Side-chain replacements in an antibody Fv directed at an HI0074 family subunit

A binder at this site must cover exposed nonpolar side chains while satisfying the basic, acidic and polar groups scattered around them. The surface consists of helices and loops of an HI0074 family nucleotidyltransferase substrate-binding subunit from Eubacteriales. All structures and binding outcomes here are computed, not measured.

Target sequence: MQAYQENPAKIIRDGVIQRFEFTCELAWKTTREFLLGQGFTELNSPKATMRKAFSYGLIDDEQAWIALLNARSQTSHIYDDATAQEIYSQIESEFVSLFDNLIEQLKRG

Starting Fv: VH: EVQLVESGGGLVQPGGSLRLSCAASGLTLRIEQMRWVRQAPGKGLEWVSLIDFDGETLYADSVKGRFIISRHNSKNILYLQMNSLRAEDTAVYFCARFDYFIGLDVWGQGTAVTVSA VL: DIQLTQSPSFLSASVGDRVTITCRASQGIDDELAWYQQKPGRAPKLLIYAADNLESGVPSRFSGSGSGTVFTLTISSLQPEDFATYYCQQYYNSPITFGQGTKLEIK

Computed backbone of the complex, before any changes:
Amino acid sequence: MQAYQENPAKIIRDGVIQRFEFTCELAWKTTREFLLGQGFTELNSPKATMRKAFSYGLIDDEQAWIALLNARSQTSHIYDDATAQEIYSQIESEFVSLFDNLIEQLKRG
Amino acid sequence: EVQLVESGGGLVQPGGSLRLSCAASGLTLRIEQMRWVRQAPGKGLEWVSLIDFDGETLYADSVKGRFIISRHNSKNILYLQMNSLRAEDTAVYFCARFDYFIGLDVWGQGTAVTVSA
Amino acid sequence: DIQLTQSPSFLSASVGDRVTITCRASQGIDDELAWYQQKPGRAPKLLIYAADNLESGVPSRFSGSGSGTVFTLTISSLQPEDFATYYCQQYYNSPITFGQGTKLEIK
């Protein structure tokens, strides 16, 4: 049945989006704690934190991270499948590598 | 459906104490970032206190040392213990969920507190 | 703390008018600003977040714009149900802060 088949795929997609939301929260707050440990102050939002991370040299693509954070803002109130699918595609094609690079840099330092 | 319902407001004399409750349904307070916001009669919105998902708390200077925000995770209730109440604490008190990417996306309907001799 | 100043504080307009409310921040807040509608005796309702994102279920006549220090809320064709007080709120820094409000009355 087409409806049954679509439900499993939609469940998997929605699960990836939920993991993305959690990963975003962890990423910016872990980055914040790292930068506070380096003596920085007033890192009280995701965008402020990731912009500072770029200027410090912890990440190398500020605009990619801002796009990631903008996508996270969209996930909080998704009401249609088209938006959910677009975000899912960005996660797989772009955002996973940004998280991987950040984790690698945080481990080094 | 996500809902927040405040209770515990009322009339209290200056110097008195009152505990506000915010019952949550459709969300789990243990992992949420919550705020108390108040509105004096005929006035604008004023942030009062916060509790973040990790339990960190912060207070407005006007209430620091007098108010205590807390939550009971198994009951799914957020609290605001208000001590040493003053006339200027008279307001409707709202609890709200905070999201760092959106702001205050879920609000309760408020509970009224009147501090009067 | 980041101060938000709204203008005008009071606005009277006719049904069908285009209205604009401005919010100015005392420092740069990127796009981390929300707009709320509050009707008398009710809780505030989120309209716009991240300066220009429309909350689900909010009519498309509402829109937001701005970044940095100056932000606007626009209602493209005012309806009778839009009578309310509107607040901006920043979430760039703790503590969160609100503008003083703009009361909108329909002529």
């Amino acid at each position: 049945m087409q409806a049954y088949q679509e439900n499993p795929a939609k469940i998997i997609r929605d699960g990836v989006i939920q993991r993305f939301e959690f990963t975003c929260e962890l990423a910016w707050k872990t980055t914040r704690e790292f930068l506070l440990g380096q003596g920085f102050t007033e890192l009280n939002s995701p965008k402020a934190t990731m912009r500072k991370a770029f200027s410090y040299g912890l990440i190398d693509d500020e605009q990619a991270w801002i796009a990631l954070l903008n996508a996270r803002s969209q996930t909080s109130h998704i009401y249609d499948d088209a938006t959910a699918q677009e975000i899912y595609s960005q996660i797989e094609s772009e955002f996973v590598s940004l998280f991987d690079n950040l984790i690698e840099q945080l481990k080094r330092g | 459906e996500v809902q927040l319902v405040e209770s515990g407001g009322g009339l209290v004399q200056p110097g008195g104490s009152l505990r506000l409750s915010c019952a949550a349904s459709g969300l789990t307070l243990r992992i949420e970032q919550m705020r108390w916001v108040r509105q004096a009669p005929g006035k604008g919105l004023e942030w009062v206190s916060l509790i973040d998902f990790d339990g960190e708390t912060l207070y407005a200077d006007s209430v620091k040392g007098r108010f205590i925000i807390s939550r009971h995770n198994s009951k799914n209730i957020l609290y605001l213990q208000m001590n040493s109440l003053r006339a200027e604490d008279t307001a409707v008190y709202f609890c709200a969920r905070f999201d760092y990417f959106i702001g205050l996306d879920v609000w309760g309907q408020g509970t009224a507190v009147t501090v009067s001799a | 703390d980041i101060q938000l100043t709204q203008s005008p504080s009071f606005l009277s307009a006719s049904v069908g008018d285009r209205v604009t409310i401005t919010c100015r921040a005392s420092q740069g807040i990127d796009d981390e600003l929300a707009w709320y509608q509050q009707k008398p005796g009710r809780a505030p309702k989120l309209l716009i977040y991240a300066a220009d994102n429309l909350e689900s279920g909010v009519p498309s006549r509402f829109s937001g714009s701005g970044s940095g220090t100056v932000f606007t809320l626009t209602i493209s064709s005012l309806q009778p149900e839009d009578f309310a007080t509107y607040y901006c709120q920043q979430y760039y820094n703790s503590p969160i802060t609100f503008g003083q409000g703009t009361k909108l009355e329909i002529k």

Numbering is sequential along each chain, with no antibody numbering scheme. Each mutant is built on the best design so far, the incumbent, and compared with it. Binder residues are labelled heavy-chain or light-chain, and the partners they contact belong to the target.

The first mutant is heavy-chain D105N + light-chain D30N + light-chain D31F. Light-chain D30 and D31 form salt bridges with target R51 and K47, respectively, while heavy-chain D105 has no lasting contact. At first pass, the prediction is that this set hurts binding badly, and it is dropped. No reliable pose emerges. Removing neighboring acids that face basic residues may be costly, as may the bulky phenylalanine.

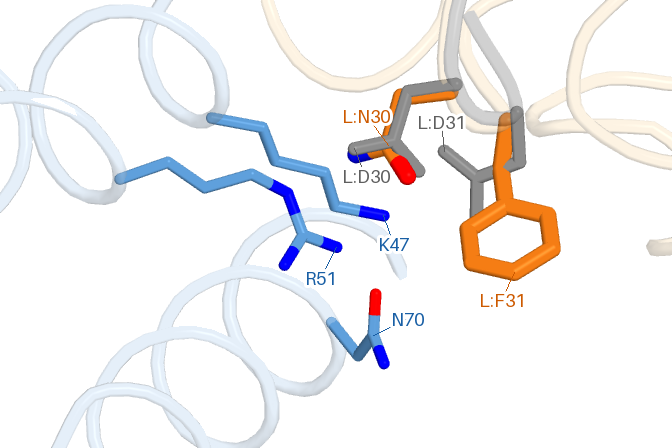
Light-chain D31F and D30N, laid onto the earlier design's pose near target K47, R51 and N70, with old side chains gray, new ones orange and target residues blue. Dashes in these pictures mark polar contacts in a single prediction; the discussion ignores those that don't recur across predictions.

Heavy-chain D99G + light-chain Y91L + light-chain S94N alters an aspartate paired with target R72, a tyrosine grazing N44 and S45, and a serine grazing N44. When introduced, these replacements are predicted to impair binding and are not kept. The complex cannot be modelled with confidence, so the lost charge and a more flexible CDR-H3 are only possible causes.

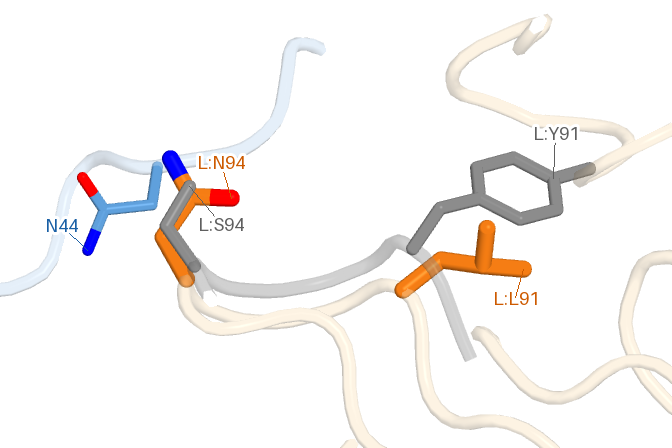
Light-chain S94N and Y91L beside target N44.

In heavy-chain Q33D + heavy-chain Y100F + light-chain E55Q, the original glutamine hydrogen-bonds to target K29, the tyrosine rests on W28, K29 and P46, and the glutamate hydrogen-bonds to H77. The combination is a neutral change for predicted binding, and the incumbent stays. The phenylalanine keeps the tyrosine's contacts, suggesting that the ring matters more than the hydroxyl here. The aspartate pairs with K29 but approaches acidic E25, and light-chain Q55 only brushes H77, so gains and losses may cancel.

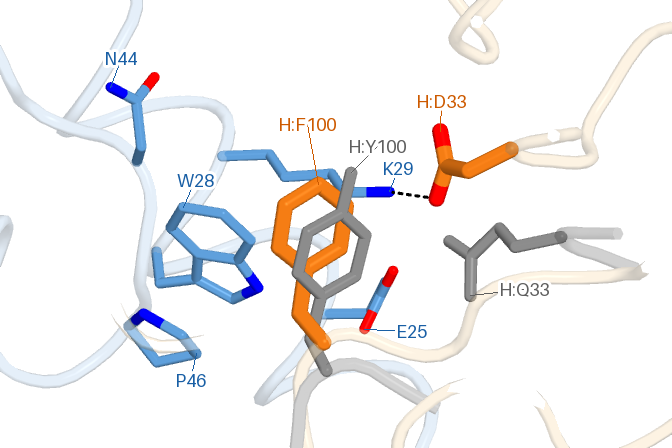
Heavy-chain Y100F and Q33D with target E25, W28, K29, N44 and P46.

Next is heavy-chain F98H + heavy-chain F101W + light-chain D31N. Heavy-chain F98 has no steady partner, heavy-chain F101 lies against target W28, P46, L69, R72 and S73, and light-chain D31 pairs with K47. Modelled engagement of the target intensifies greatly, and this mutant becomes the incumbent. The tryptophan keeps the old contacts, reaches C24 and hydrogen-bonds to E25, plausibly because indole offers both more surface and an NH donor. The asparagine hydrogen-bonds to K47, and the histidine makes no lasting contact. The pose also shifts: heavy-chain D52 gains a salt bridge to R32, while those from heavy-chain D99 and light-chain D30 disappear. No single replacement can be credited.

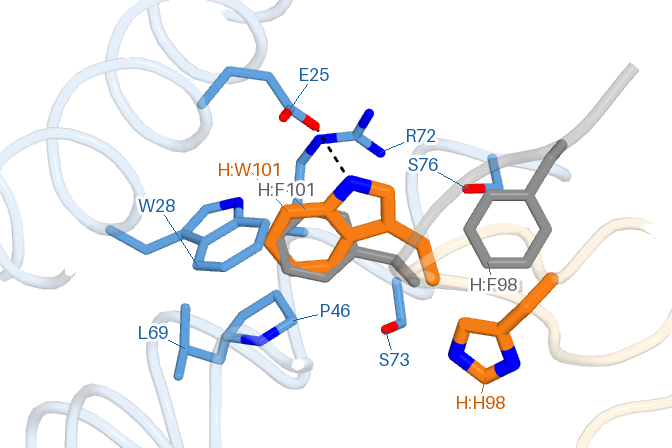
Heavy-chain F101W and F98H with target E25, W28, P46, L69, R72 and S73.

Heavy-chain Q33E + light-chain E55D + light-chain N93D changes a glutamine now bonded to the backbone of target N44, a glutamate bonded to H77 and an asparagine skimming R51. This variant should, by prediction, bind far less tightly than the incumbent and is set aside. Light-chain D55 still bonds to H77, and light-chain D93 bonds to N44 but sits near acidic E42. Heavy-chain E33 loses the backbone bond, and heavy-chain D52 lets go of R32 and N44. Disruption of this heavy-chain network is a plausible cause.

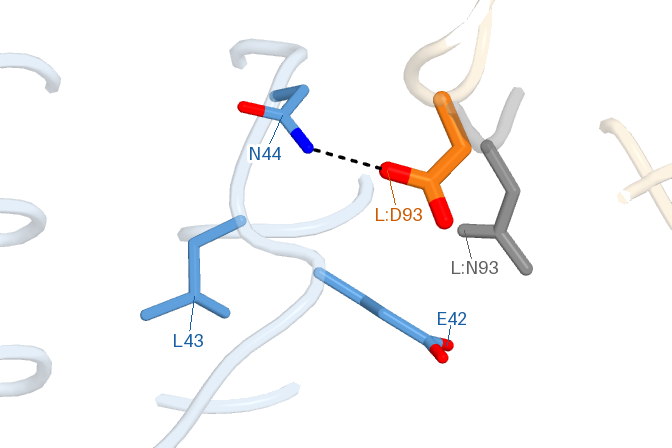
Light-chain N93D near target E42, L43 and N44, with the old binder laid onto the new pose.

In heavy-chain Y100F + heavy-chain W101F + light-chain E55Q, the tyrosine being replaced covers target W28 and P46, the tryptophan spans the patch from C24 to S73, and the glutamate bonds to H77. There is reason to expect much weaker binding, so the incumbent stands. Heavy-chain F101 gives up C24, E25 and W28, and light-chain Q55 loses the H77 bond. The other replacements were tolerated in an earlier combination, which casts suspicion on losing the indole, although the background differs.

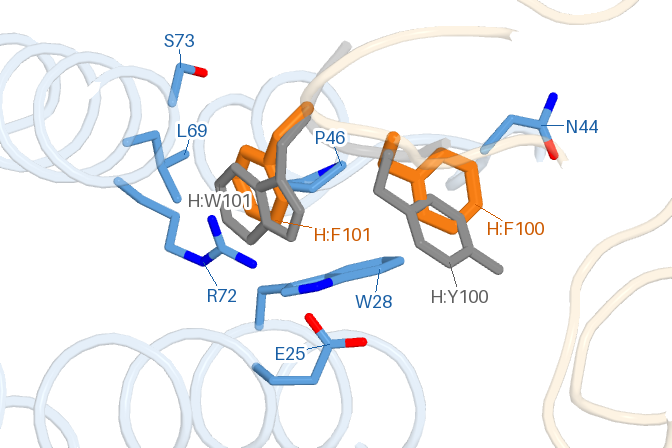
Heavy-chain W101F and Y100F with target E25, W28, P46, L69, R72 and S73.

Heavy-chain Y100G + heavy-chain W101F + light-chain I96L alters the same aromatic pair over target W28 and P46, along with an isoleucine lacking a steady partner. On a quick computed pass, binding seems to suffer severely, and the mutant is discarded. Glycine scarcely reaches S45 and P46, phenylalanine loses C24 and the E25 bond, and leucine adds no contact. Shrinking adjacent aromatic residues probably leaves the nonpolar patch poorly covered.

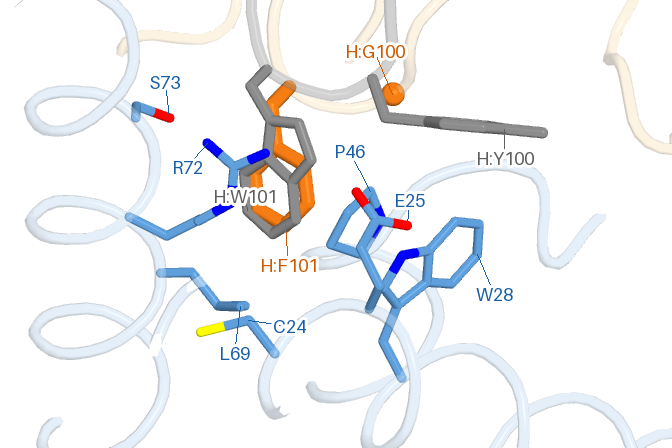
Heavy-chain Y100G and W101F with target C24, E25, W28, P46, L69 and R72.

Heavy-chain D54G + E56S + W101F replaces the tryptophan bonded to target E25 and the acids at 54 and 56, both paired with R32. The aspartate also lies near acidic E33, and the glutamate bonds to N44. These replacements are predicted to impair binding and are not retained. Glycine and serine forfeit the salt bridges, and phenylalanine loses E25 and W28. Any relief of repulsion from E33 apparently fails to compensate.

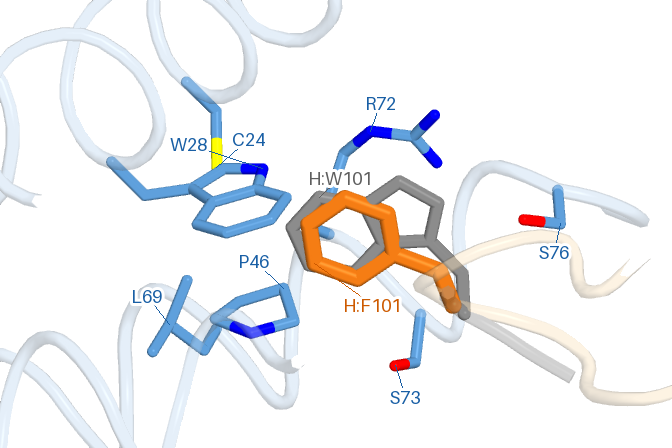
Heavy-chain W101F with target C24, W28, P46, L69, R72 and S73.

Heavy-chain Y100M + light-chain N31D + light-chain N93D changes the ring over target W28 and P46, the amide bonded to K47 and the amide near R51. Introduced together, they are a major setback for predicted binding, leaving the incumbent in place. The model settles on no trustworthy arrangement. Flexible methionine may substitute poorly for a flat ring, but no contacts are available to show it.

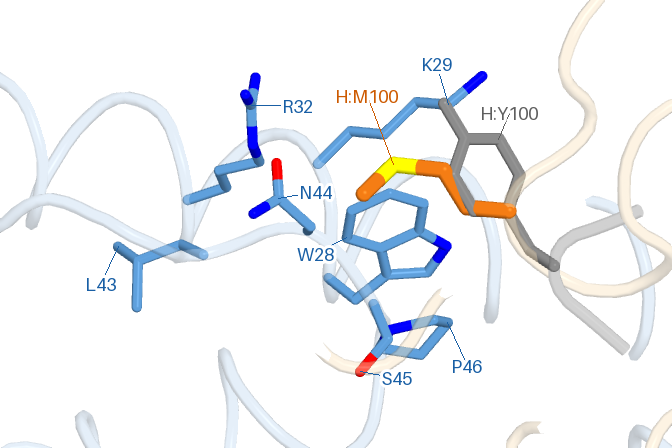
Heavy-chain Y100M with target W28, K29, N44, S45 and P46.

In heavy-chain D54E + light-chain Y49P + light-chain Y92R, the original aspartate pairs with target R32, while the tyrosines lean on H77 and R51, respectively. Computed engagement wanes sharply, and the mutant is abandoned. Its placement is uncertain. Proline could distort the framework strand, and arginine would bring positive charge toward R51.

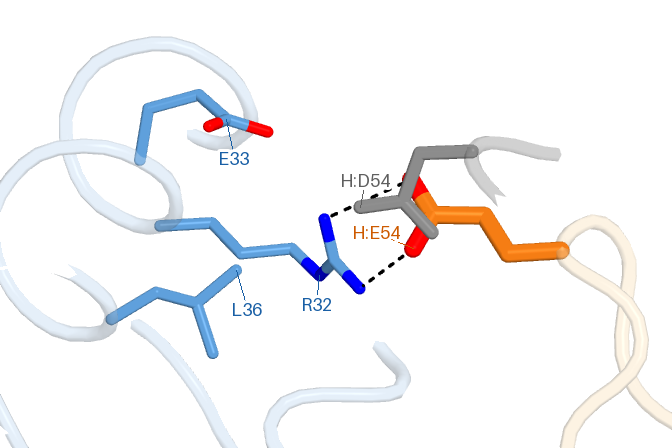
Heavy-chain D54E near target R32, E33 and L36.

Heavy-chain D54E + heavy-chain Y100N + light-chain N31D alters contacts with target R32, with W28 and P46, and with K47, in that order. The variant is expected to bind much less tightly than the incumbent and is not adopted. Again no dependable pose is available. A small polar asparagine would cover W28 poorly, though each accompanying replacement has also appeared in another weakened mutant.

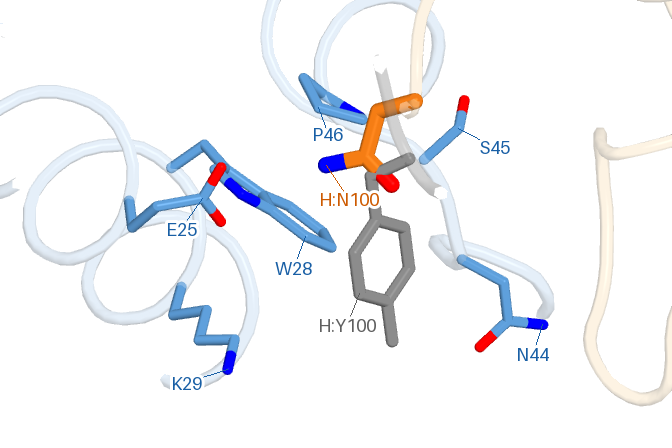
Heavy-chain Y100N with target E25, W28, K29 and P46.

Heavy-chain Q33E + E56I + W101E replaces the glutamine bonded to the target N44 backbone, the glutamate engaging R32 and N44, and the central tryptophan. The modelling gives reason to expect far weaker binding, and the incumbent remains. Heavy-chain E33 touches N44 without the bond, isoleucine trades its predecessor's polar partners for L36, and heavy-chain E101 holds only S73. A carboxylate probably suits neither the nonpolar patch nor nearby E25.

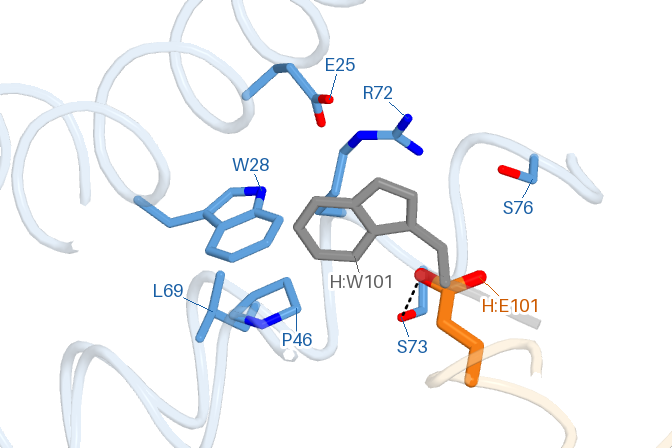
Heavy-chain W101E with target E25, W28, P46, L69, R72 and S73.

In heavy-chain F53Y + heavy-chain Y100E + light-chain S94N, the starting residues rest against target K29 and R32, against W28 and P46, and against E42, respectively. A first look at the prediction suggests serious harm to binding, so none is carried forward. The new tyrosine hydrogen-bonds to R32 and the asparagine to N44. Heavy-chain E100 still touches W28 and P46 but brings its charge close to E25, a mismatch that may outweigh those bonds.

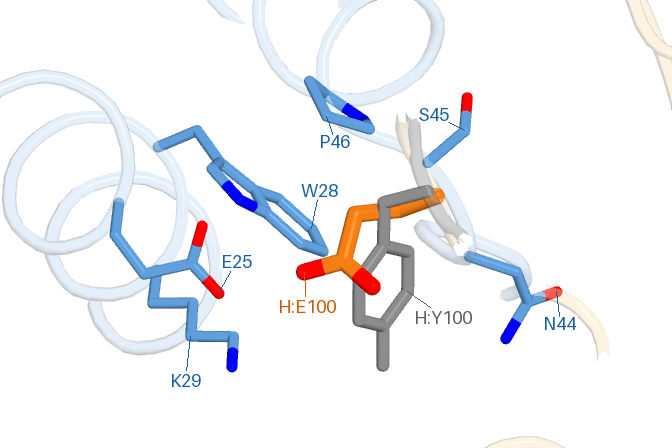
Heavy-chain Y100E with target E25, W28, K29 and P46.

Light-chain N31R + E32P + Y92H changes an asparagine bonded to target K47, a glutamate touching K47 and paired with R51, and a tyrosine lying along R51. When introduced, the set is predicted to impair binding severely and is rejected. No convincing complex results. Adding a positive charge and removing a negative one opposite these basic residues is a likely liability, and proline may also deform CDR-L1.

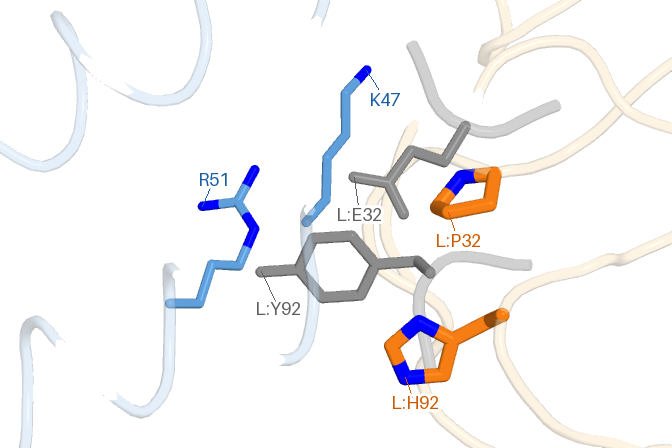
Light-chain E32P and Y92H with target K47 and R51.

Heavy-chain R30S + light-chain N53L + light-chain E55D alters an arginine and an asparagine without steady partners, plus the glutamate bonded to target H77. The combination is an improvement for predicted binding and becomes the incumbent. Leucine settles against S73 and Q74, aspartate keeps the H77 bond, and serine remains unengaged. Light-chain Y49 also gains contact with S73, including a hydrogen bond to its backbone. Fuller coverage of this helix may explain the gain, though no replacement is tested alone.

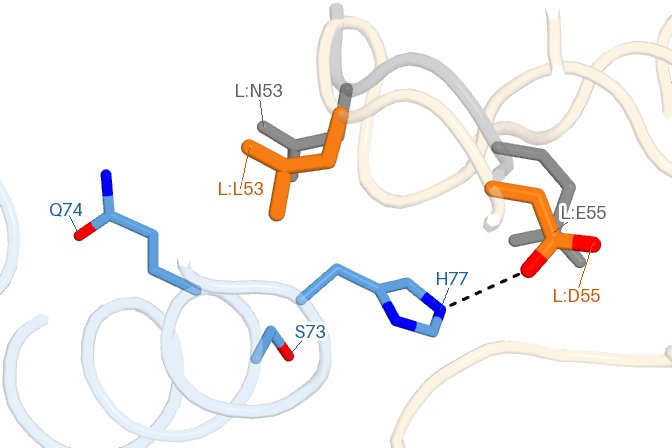
Light-chain E55D and N53L with target S73, Q74 and H77.

Light-chain Y49Q + S56N + Y92E replaces the tyrosine on target S73 and H77, a serine brushing H77 and Y79, and the tyrosine on R51. Predicted engagement falls steeply, and the incumbent is retained. Glutamine bonds to H77 but loses S73, asparagine makes no steady contact, and glutamate bonds to the S45 backbone instead of pairing with R51. Heavy-chain Q33 and E56 also lose their bonds to N44. The rings may supply broad support that flexible polar side chains cannot.

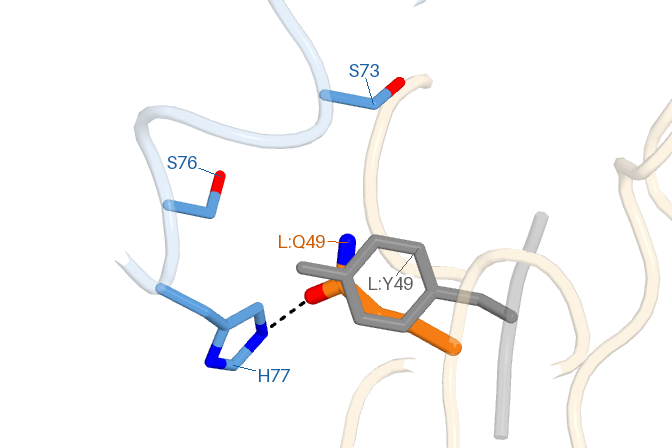
Light-chain Y49Q with target S73, S76 and H77.

In heavy-chain L58K + heavy-chain G103A + light-chain N93D, the original leucine touches target E42, the glycine has no steady partner and the asparagine skims R51. This variant should bind more tightly than the incumbent, according to the prediction, and takes its place. Lysine forms a salt bridge with E42, plausibly a better match than leucine for a carboxylate, and light-chain D30 regains its bridge to R51. Neither the alanine nor the new aspartate makes lasting contact, so their contributions are unclear. Light-chain N93D also occurred in weakened mutants, which shows how much its companions matter.

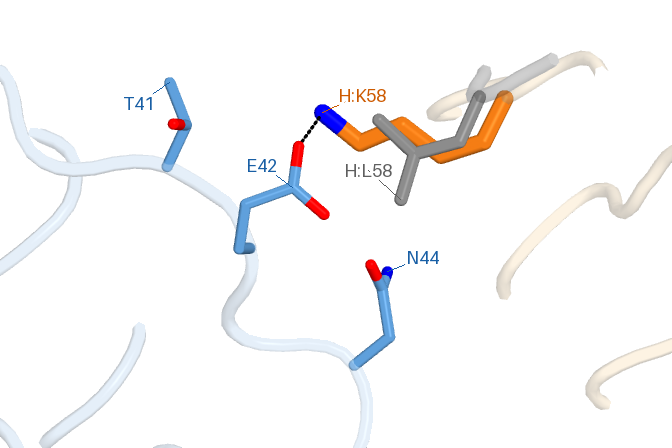
Heavy-chain L58K with target T41, E42 and N44.

This mutant is the best design overall, with a confidently modelled interface and far better predicted binding than the start. It carries heavy-chain R30S + L58K + F98H + F101W + G103A and light-chain D31N + N53L + E55D + N93D.

Final Fv: VH: EVQLVESGGGLVQPGGSLRLSCAASGLTLSIEQMRWVRQAPGKGLEWVSLIDFDGETKYADSVKGRFIISRHNSKNILYLQMNSLRAEDTAVYFCARHDYWIALDVWGQGTAVTVSA VL: DIQLTQSPSFLSASVGDRVTITCRASQGIDNELAWYQQKPGRAPKLLIYAADLLDSGVPSRFSGSGSGTVFTLTISSLQPEDFATYYCQQYYDSPITFGQGTKLEIK

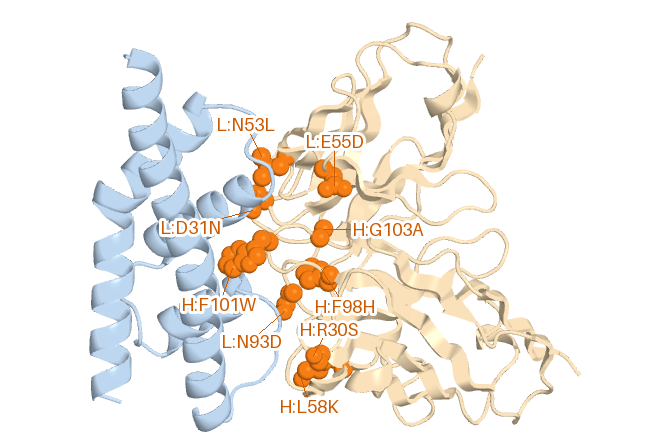
The whole final complex, with the target pale blue, the binder pale orange and side chains that differ from the start as orange spheres.

For this target, the predictions favor an aromatic center: tryptophan at heavy-chain 101, covering target C24, W28, P46, L69 and R72 while bonding to E25, beside tyrosine or possibly phenylalanine at heavy-chain 100. Around it they favor matched charges, with acids at heavy-chain 52, 54 and 56 for target R32, lysine at heavy-chain 58 for E42, and acids at light-chain 30 and 32 for R51. Neutral amides at heavy-chain 33 and light-chain 31 suit target N44 and K47. Light-chain Y49, L53 and an acid at 55 cover target S73, Q74 and H77, while light-chain Y92 rests on R51. The predictions disfavor small or acidic residues at the aromatic center, positive charge facing target K47 and R51, and loss of the light-chain contact tyrosines. Because every mutant combines replacements, these preferences remain inferences.